# Mutating a nanobody against restriction endonuclease fold toxin 9

The starting design is a 115-residue nanobody that rests all three of its binding loops, CDR1 to CDR3, on a bacterial target, restriction endonuclease fold toxin 9. All structures and binding outcomes here are computational predictions, and none has been measured.

Target sequence: MEIRWLIFYVIEPFKSGSILNYQIHKYIIRSKTYTKSSLKLGRQMHKQYMAHLHNPTKGRYKEYNEIPGIRPDFVDFNTGTIYELKPYNPRAIAQGKRQLKKYKRIFEQERGGKWKTVLHVY

Starting nanobody: QVQLQESGGGLVQAGGSLRLSCAVSGITSIINLMYWYRQAPGKQRELVAIIFGGGGTNYADSAKGRFTISRDNTKNTVYLQMDNLKPEDTAVYYCNAFVNKRDYWGQGTQVTVSS

Backbone model:
């Protein structure tokens, strides 16, 4: 009997001084129940997402809206990282990856440099 | 008032080196991004190098391997070390700082590389 494993992109918080940071890690773990897409749950989760990390004087921006046509869920200018939050299901994850690829291209065009992307799931 | 002041430009022979500095004053927040641009006569301003607040760097192809951008956060100063200079590096060099959603520009410093 074969054991089946799934790879999850999991948010792991860590502290750097007084700042809580997030990273995506790829894990081989037991299967997790998918999150059904819901506008109500989505709004609730996006409202709280990285809100405590928002600090423009330190280069961290929730719902960054300075580039017409896009609004990434969070941008950290210190690390050059663009963040997006999606419910944990295959369709939403695929959409999130496409959005982040677009955001990376636009940020590299608009601000220069090489930018990183992070997809978080709930 | 945020102000940027470049220094360190001048005349140098091909193969030589210069170190540009950009001091940022009037700032109460951390500088998010700092850039060096250059503009040769009759040409468009072009990006030379970028440094992120966390120290990551990127370079234009023309600068790669010859130029090094660095910053001193305690002095709010960014540097451009330019080595093995060529006549085609002749330009006015501008620093640019991105702070709290706004771009600020220095007035530029002339670099002239003679053959």
């Amino acid at each position: 009997m074969e054991i089946r494993w799934l790879i999850f992109y999991v948010i792991e918080p860590f502290k750097s001084g007084s700042i809580l940071n997030y990273q995506i890690h790829k894990y081989i773990i037991r299967s997790k129940t998918y999150t059904k897409s819901s506008l109500k749950l989505g709004r609730q989760m996006h409202k709280q997402y990285m809100a405590h990390l928002h600090n423009p004087t330190k280069g961290r921006y929730k719902e960054y809206n300075e580039i017409p046509g896009i609004r990434p869920d969070f941008v950290d200018f210190n690390t050059g990282t663009i963040y997006e939050l999606k419910p944990y299901n295959p369709r939403a994850i695929a959409q999130g990856k496409r959005q982040l690829k677009k955001y990376k291209r636009i940020f590299e065009q608009e601000r220069g440099g090489k930018w990183k992307t992070v997809l978080h799931v709930y | 008032q945020v102000q940027l002041q470049e220094s360190g430009g001048g005349l140098v022979q091909a193969g030589g080196s210069l170190r540009l500095s950009c001091a940022v004053s009037g700032i109460t927040s951390i500088i998010n991004l700092m850039y060096w641009y250059r503009q040769a006569p009759g040409k468009q301003r072009e990006l030379v190098a970028i440094i992120f607040g966390g120290g990551g760097t990127n370079y234009a192809d023309s600068a790669k391997g010859r130029f090094t951008i660095s910053r001193d956060n305690t002095k709010n100063t960014v540097y451009l070390q330019m080595d093995n200079l060529k006549p085609e590096d002749t330009a006015v060099y501008y620093c640019n700082a991105f702070v709290n959603k706004r771009d600020y520009w220095g007035q530029g410093t002339q670099v002239t590389v003679s053959s």

Residues are numbered sequentially along each chain, not by an antibody scheme.

The site consists mostly of target loops, with a few strand residues and the helical Arg111. Three binder side chains converge on this arginine: Tyr35 hydrogen-bonds to it, Phe98 lies against it, and Asp103 forms a salt bridge. Nearby, binder Asn32, Leu33 and Phe98 gather around target Phe77.

In CDR2, Phe52 rests on target Gly80 and Trp115, Gly54 pairs its backbone with that of target Asn78, and Ile50 and Asn58 cover the target loop at Gly113 and Lys114. Binder Ser29 and Ile30 meet target Thr57, while binder Lys101 reaches target Tyr61 and Glu66.

Each candidate is made from, and compared with, the baseline, meaning the best design so far.

## p.Tyr35His

The CDR1 mutation p.Tyr35His is computed to be unfavorable. Tyrosine lies against target Arg111 and hydrogen-bonds to both its side chain and backbone, whereas the histidine candidate has no reliable predicted placement. The shorter side chain probably cannot span the same distance, and Tyr35 stays.

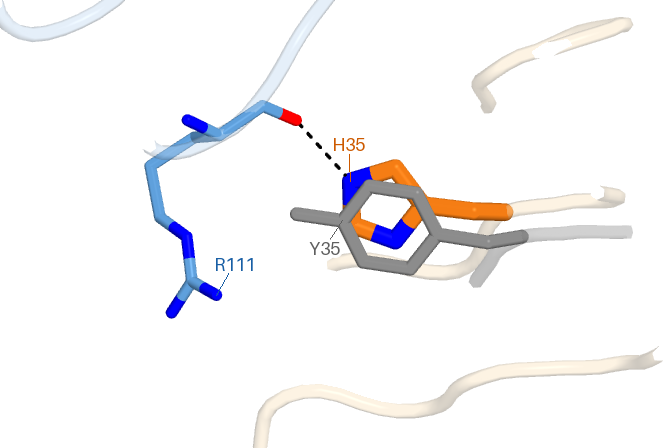
The site of p.Tyr35His, with the old side chain in gray, the new one in orange and target Arg111 in blue. The close-ups each come from a single predicted structure, whose polar contacts are dashed; the description keeps to bonds found in a majority of the models.

## p.Asn100Thr

With p.Asn100Thr in CDR3, the candidate scores about level with the baseline. Asparagine only grazes target Pro56 and Tyr61. Threonine gains a hydrogen bond from its backbone to Tyr61, but binder Lys101 loses its packing against that ring. The two changes may cancel, and the baseline is unchanged.

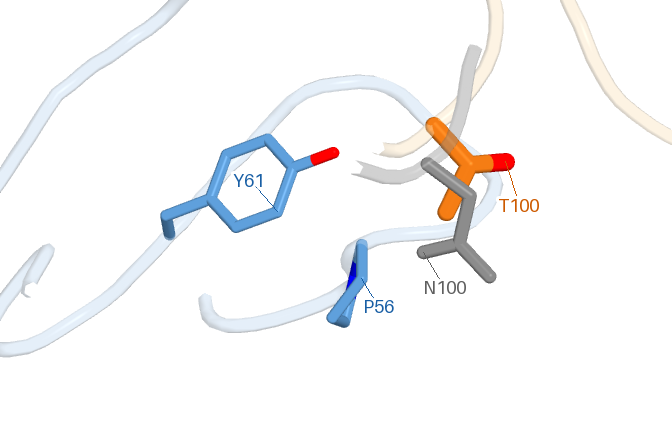
The mutation p.Asn100Thr beside target Pro56 and Tyr61.

## p.Gly53Leu + p.Lys101Arg

The pair p.Gly53Leu + p.Lys101Arg is favored by the calculation. In CDR2, where glycine hardly meets the target, leucine packs against target Asn78 and forms a backbone-to-backbone hydrogen bond with target Phe77. In CDR3, arginine keeps lysine's packing and salt bridge with target Glu66 but gives up target Tyr61.

Contacts with target Thr57 also change: binder Ser29 loses its packing, and binder Ile30 trades a backbone hydrogen bond for packing. The closer CDR2 fit is a plausible source of the gain, although neither mutation is tested alone. Both enter the baseline.

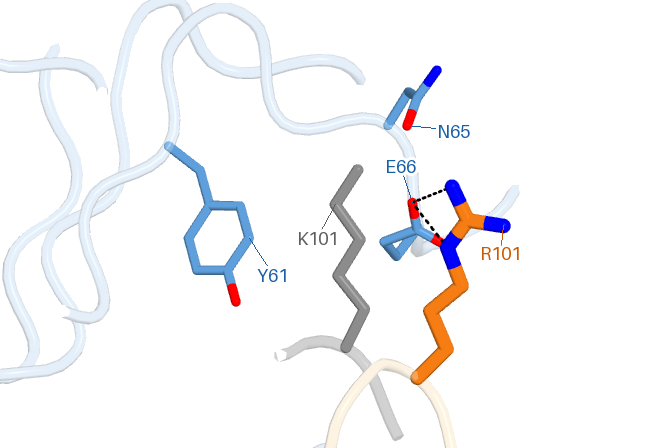
The p.Lys101Arg site with target Tyr61, Asn65 and Glu66.

## p.Phe52Gly + p.Gly55Arg

A candidate carrying p.Phe52Gly + p.Gly55Arg scores far below the baseline. Binder Phe52 covers target Thr79, Gly80 and Trp115, while binder Gly55 just brushes target Asn78. After the change, no dependable complex is predicted. Losing the aromatic ring is a likely cause, but replacing a flexible glycine with a bulky, charged residue could also disturb CDR2. Neither mutation is kept.

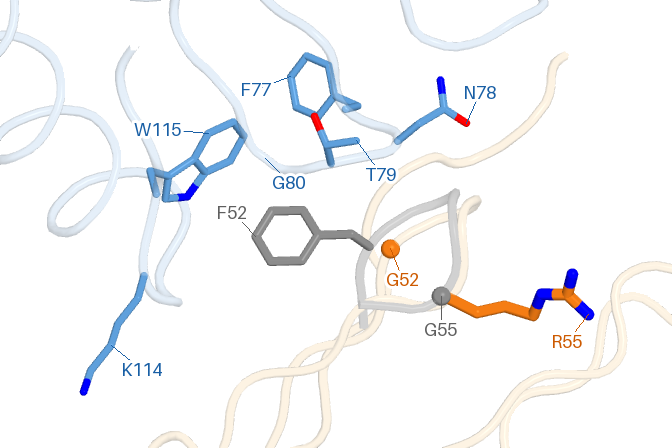
The p.Phe52Gly + p.Gly55Arg candidate laid onto the baseline's pose, near target Asn78, Thr79, Gly80 and Trp115.

## p.Ile30Ser

In CDR1, p.Ile30Ser is expected to help. Isoleucine simply leans on target Thr57, whereas serine hydrogen-bonds to that residue's backbone. Loops often leave backbone groups available for bonding, so a small hydroxyl side chain may suit this spot better than a branched hydrocarbon. Ser30 is carried forward.

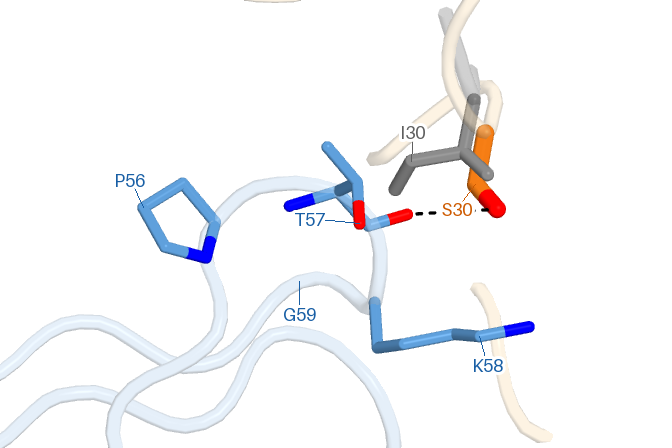
The mutation p.Ile30Ser alongside target Pro56, Thr57, Lys58 and Gly59.

## p.Arg101Pro

The p.Arg101Pro candidate is predicted to bind more tightly. Proline still touches target Glu66 but cannot form arginine's salt bridge. Its binder neighbor Asn100, however, now packs against target Tyr61 and Tyr64 and hydrogen-bonds to Tyr64.

Proline restricts the backbone and may hold CDR3 in a shape that presents Asn100 to these rings. Such a benefit can outweigh a salt bridge, whose charges must shed some water to pair. Pro101 joins the baseline.

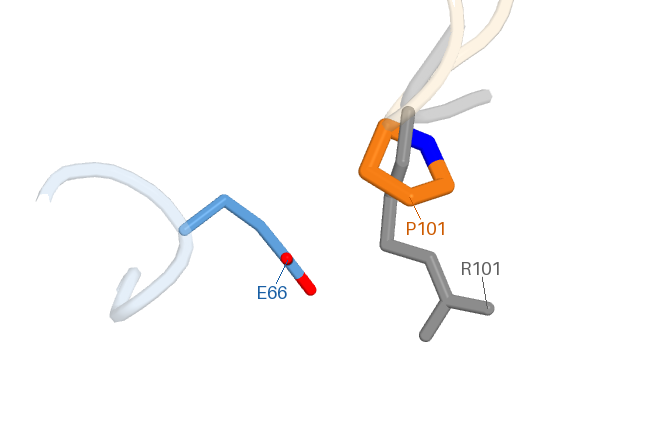
The mutation p.Arg101Pro next to target Glu66.

## p.Leu33Gln + p.Phe52Asp

Together, p.Leu33Gln + p.Phe52Asp are strongly disfavored by the calculation. In the baseline, binder Leu33 sits against target Phe77 and Arg111, and binder Phe52 against target Gly80 and Trp115. The candidate cannot be placed with confidence. Polar groups probably substitute poorly at these two hydrophobic contacts, though their separate effects are unknown. The pair is discarded.

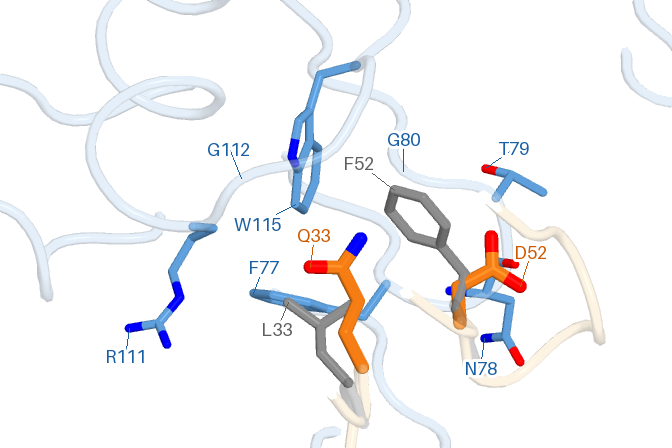
The p.Leu33Gln + p.Phe52Asp candidate superimposed on the baseline's pose, with target Phe77, Gly80, Arg111 and Trp115.

## p.Ser29Leu

The mutation p.Ser29Leu is expected to hurt considerably. Serine makes only glancing contact with target Thr57, yet with leucine the binding arrangement becomes uncertain. The contacts do not explain so large an effect; perhaps CDR1 needs a small or polar residue here to keep its shape. Ser29 remains.

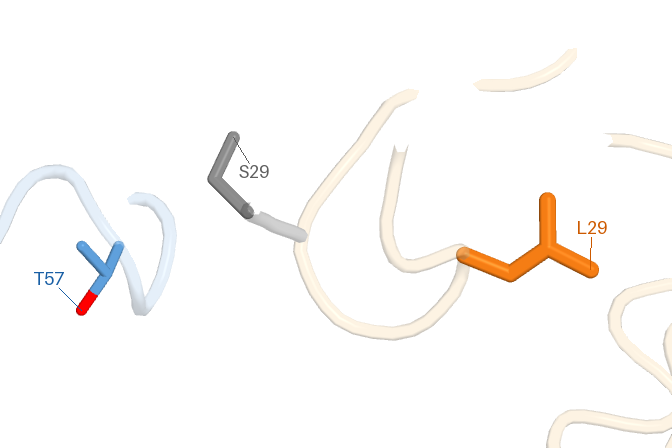
The p.Ser29Leu candidate overlaid on the baseline's pose near target Thr57.

## p.Leu53Thr

In CDR2, p.Leu53Thr is computed to be highly unfavorable. Threonine preserves the packing against target Asn78 but loses the backbone hydrogen bond to target Phe77. Elsewhere, target Tyr61 exchanges its hydrogen bond with binder Asn32 for one with binder Asn100, and binder Phe52 picks up target Thr79.

Threonine branches close to the main chain and may favor a conformation less suited to backbone pairing. The baseline keeps Leu53.

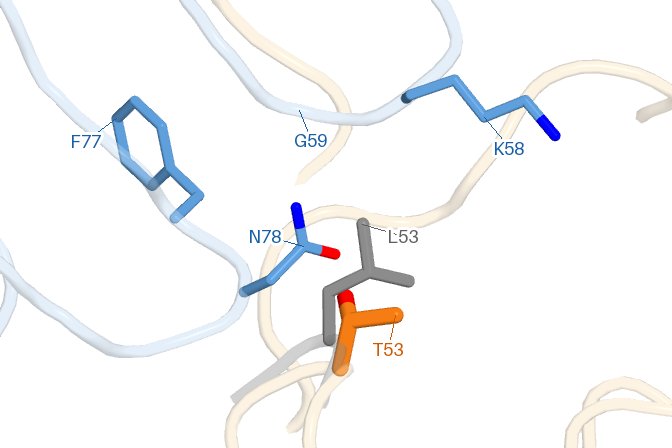
The mutation p.Leu53Thr among target Lys58, Gly59, Phe77 and Asn78.

## p.Tyr35Trp

With p.Tyr35Trp, the nanobody is predicted to bind much more weakly. Tyrosine's hydrogen bonds and packing with target Arg111 give way to a marginal contact. Tryptophan is also aromatic, but it is wider and lacks the hydroxyl, which suggests that a ring alone is not enough. The mutation is dropped.

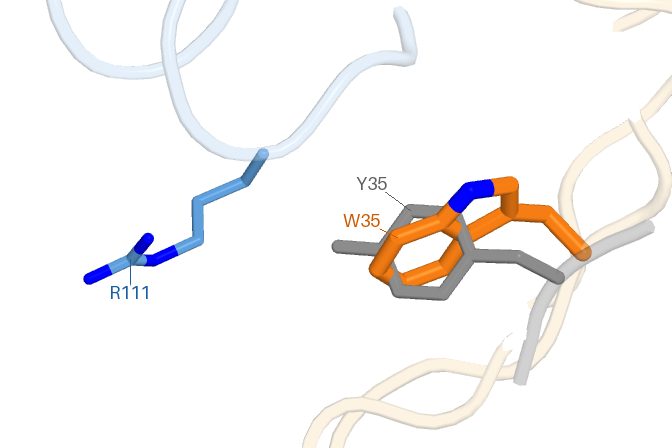
The mutation p.Tyr35Trp beside target Arg111.

## p.Ser29Phe

The calculation strongly disfavors p.Ser29Phe. Serine's light touch on target Thr57 is replaced by no consistent contact, and the nanobody shifts on the target. As with leucine, a larger hydrophobic residue seems to disturb the fit indirectly. The baseline stands.

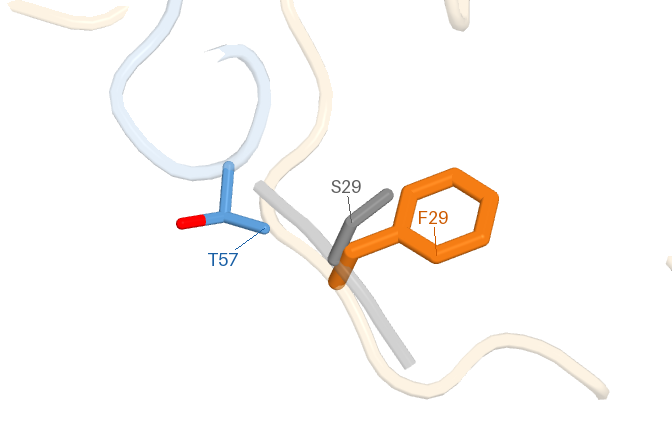
The mutation p.Ser29Phe with target Thr57.

## p.Asn32Met

The CDR1 candidate p.Asn32Met scores below the baseline. Asparagine packs against target Phe77 and, in this baseline, hydrogen-bonds to target Tyr61. Methionine retains Phe77 and adds target Gly59, but loses the hydrogen bond. Although binder Asn100 gains a bond to Tyr61, the new contacts apparently do not make up for the missing amide, so Asn32 stays.

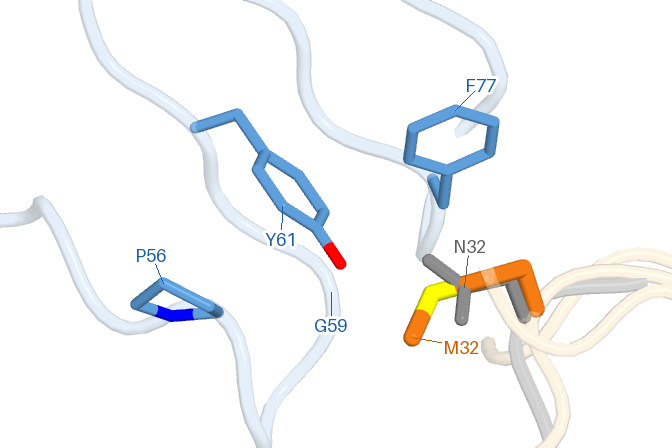
The mutation p.Asn32Met amid target Pro56, Gly59, Tyr61 and Phe77.

## p.Phe98Leu

A large loss in binding is predicted for p.Phe98Leu in CDR3. Leucine touches the same target residues as phenylalanine, Phe77 and Arg111. However, the arginine side chain loses both its hydrogen bond with binder Tyr35 and its salt bridge with binder Asp103. The flat ring probably positions Arg111 for these partners, a job that leucine does less well. Phe98 is retained.

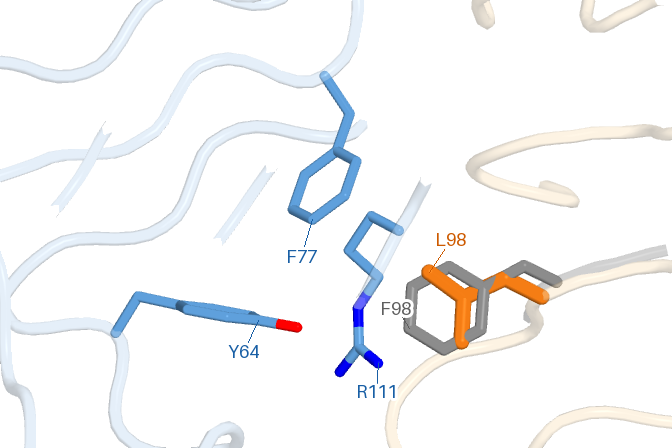
The mutation p.Phe98Leu with target Tyr64, Phe77 and Arg111.

## p.Asn100Gly

The mutation p.Asn100Gly is expected to hurt. Asparagine contacts target Tyr61 and Tyr64 and hydrogen-bonds to the latter, while glycine holds no lasting contact. Binder Ile50 also moves from target Gly113 to Gly112. Losing the tyrosine contacts is the simplest explanation, with added loop flexibility a possible contributor. The candidate is set aside.

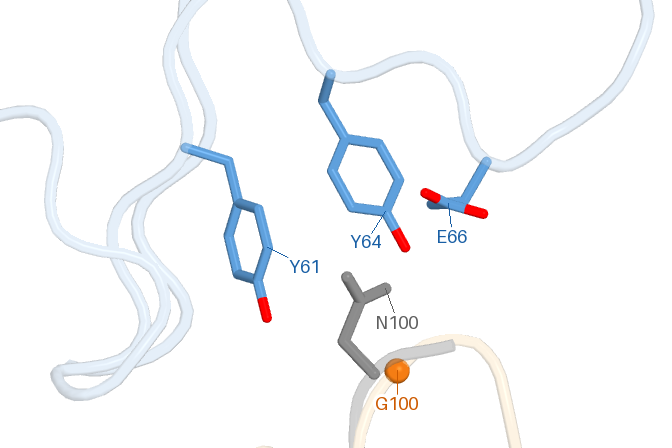
The mutation p.Asn100Gly near target Tyr61, Tyr64 and Glu66.

## p.Tyr35Asn

The p.Tyr35Asn candidate scores far below the baseline. Where tyrosine grips target Arg111, asparagine finds no stable partner on the target. It can form hydrogen bonds but is probably too short to do so here. Taken with histidine and tryptophan, this suggests that the position needs tyrosine's reach, shape and hydroxyl together. Tyr35 is kept.

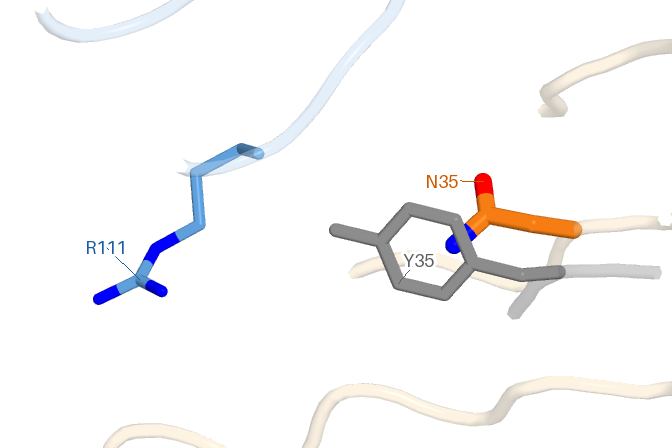
The mutation p.Tyr35Asn next to target Arg111.

## p.Asn100Leu

In CDR3, p.Asn100Leu is computed to be very unfavorable. Leucine still packs against target Tyr61 and Tyr64 and also reaches target Glu66. However, the hydrogen bond to Tyr64 disappears, and binder Pro101 loses its contact with Glu66. Leucine may both remove a useful polar interaction and crowd its neighbor, which would explain a larger penalty than glycine's. Asn100 remains.

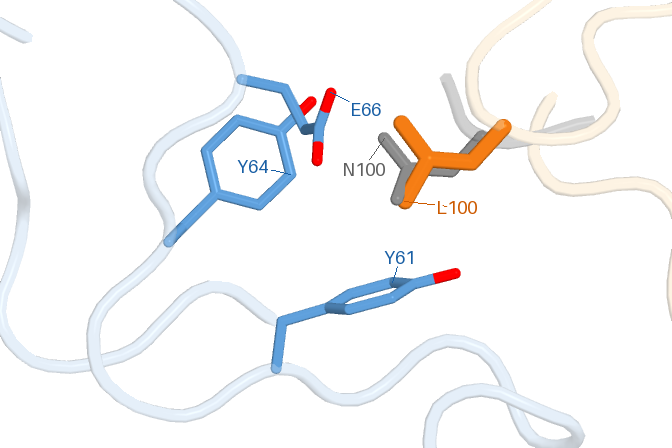
The mutation p.Asn100Leu among target Tyr61, Tyr64 and Glu66.

## p.Phe52Lys + p.Asn100Ala

The combination p.Phe52Lys + p.Asn100Ala is predicted to bind far more weakly. It removes both the ring that rests on target Gly80 and Trp115 and the amide that bonds to target Tyr64, and no convincing complex emerges. Either loss could matter, and the effect cannot be divided between them. The baseline is unchanged.

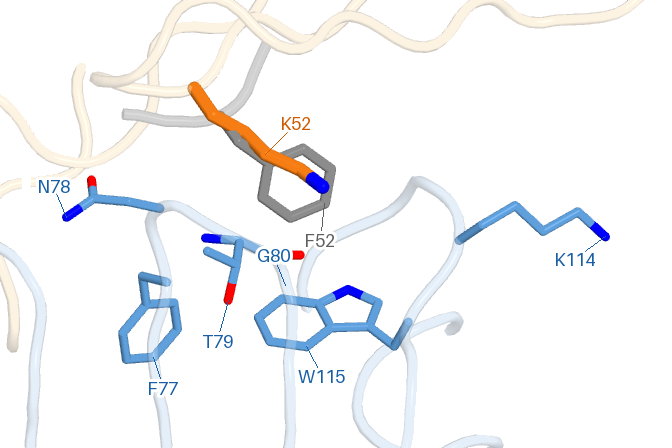
The p.Phe52Lys site with target Thr79, Gly80, Lys114 and Trp115.

## The resulting design

The best design carries p.Ile30Ser + p.Gly53Leu + p.Lys101Pro, with position 101 having passed through arginine. It scores far above the starting nanobody, and its interface is predicted with confidence.

Final nanobody: QVQLQESGGGLVQAGGSLRLSCAVSGITSSINLMYWYRQAPGKQRELVAIIFLGGGTNYADSAKGRFTISRDNTKNTVYLQMDNLKPEDTAVYYCNAFVNPRDYWGQGTQVTVSS

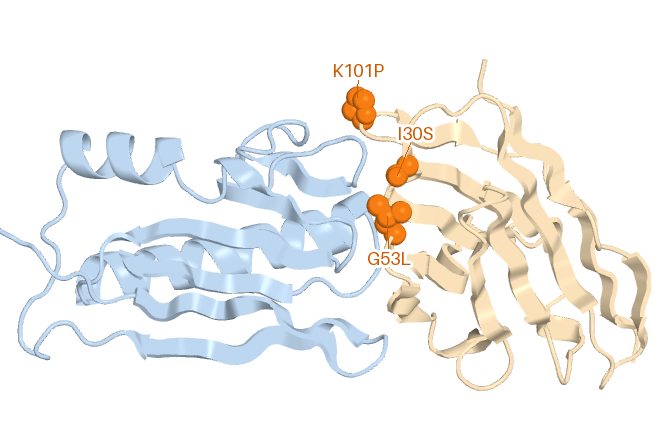
The whole final complex, with the target in pale blue, the binder in pale orange and side chains that differ from the start as orange spheres.

## What this target wants from a binder

The predictions favor an interface built around target Arg111 and Phe77. On the binder, that means tyrosine at 35 for hydrogen bonding and phenylalanine at 98 for aromatic packing. The hydrophobic Leu33 and acidic Asp103 complete this cluster, although neither is varied alone.

Along target residues 77 to 80, the calculations favor backbone pairing by binder Leu53 and Gly54, with binder Phe52 extending to target Trp115. Every candidate lacking that ring scores far lower, but each also carries a second mutation.

Elsewhere, compact polar side chains are preferred: binder Ser30 for the backbone of target Thr57, and binder Asn32 and Asn100 for target Tyr61 and Tyr64. At binder position 101, proline is favored over a salt-bridging arginine.

The predictions argue against bulky hydrophobic residues at binder position 29, threonine at 53, and trading the amides at 32 and 100 for nonpolar packing. They also disfavor seemingly conservative replacements at 35 and 98 that break up the bonds around target Arg111.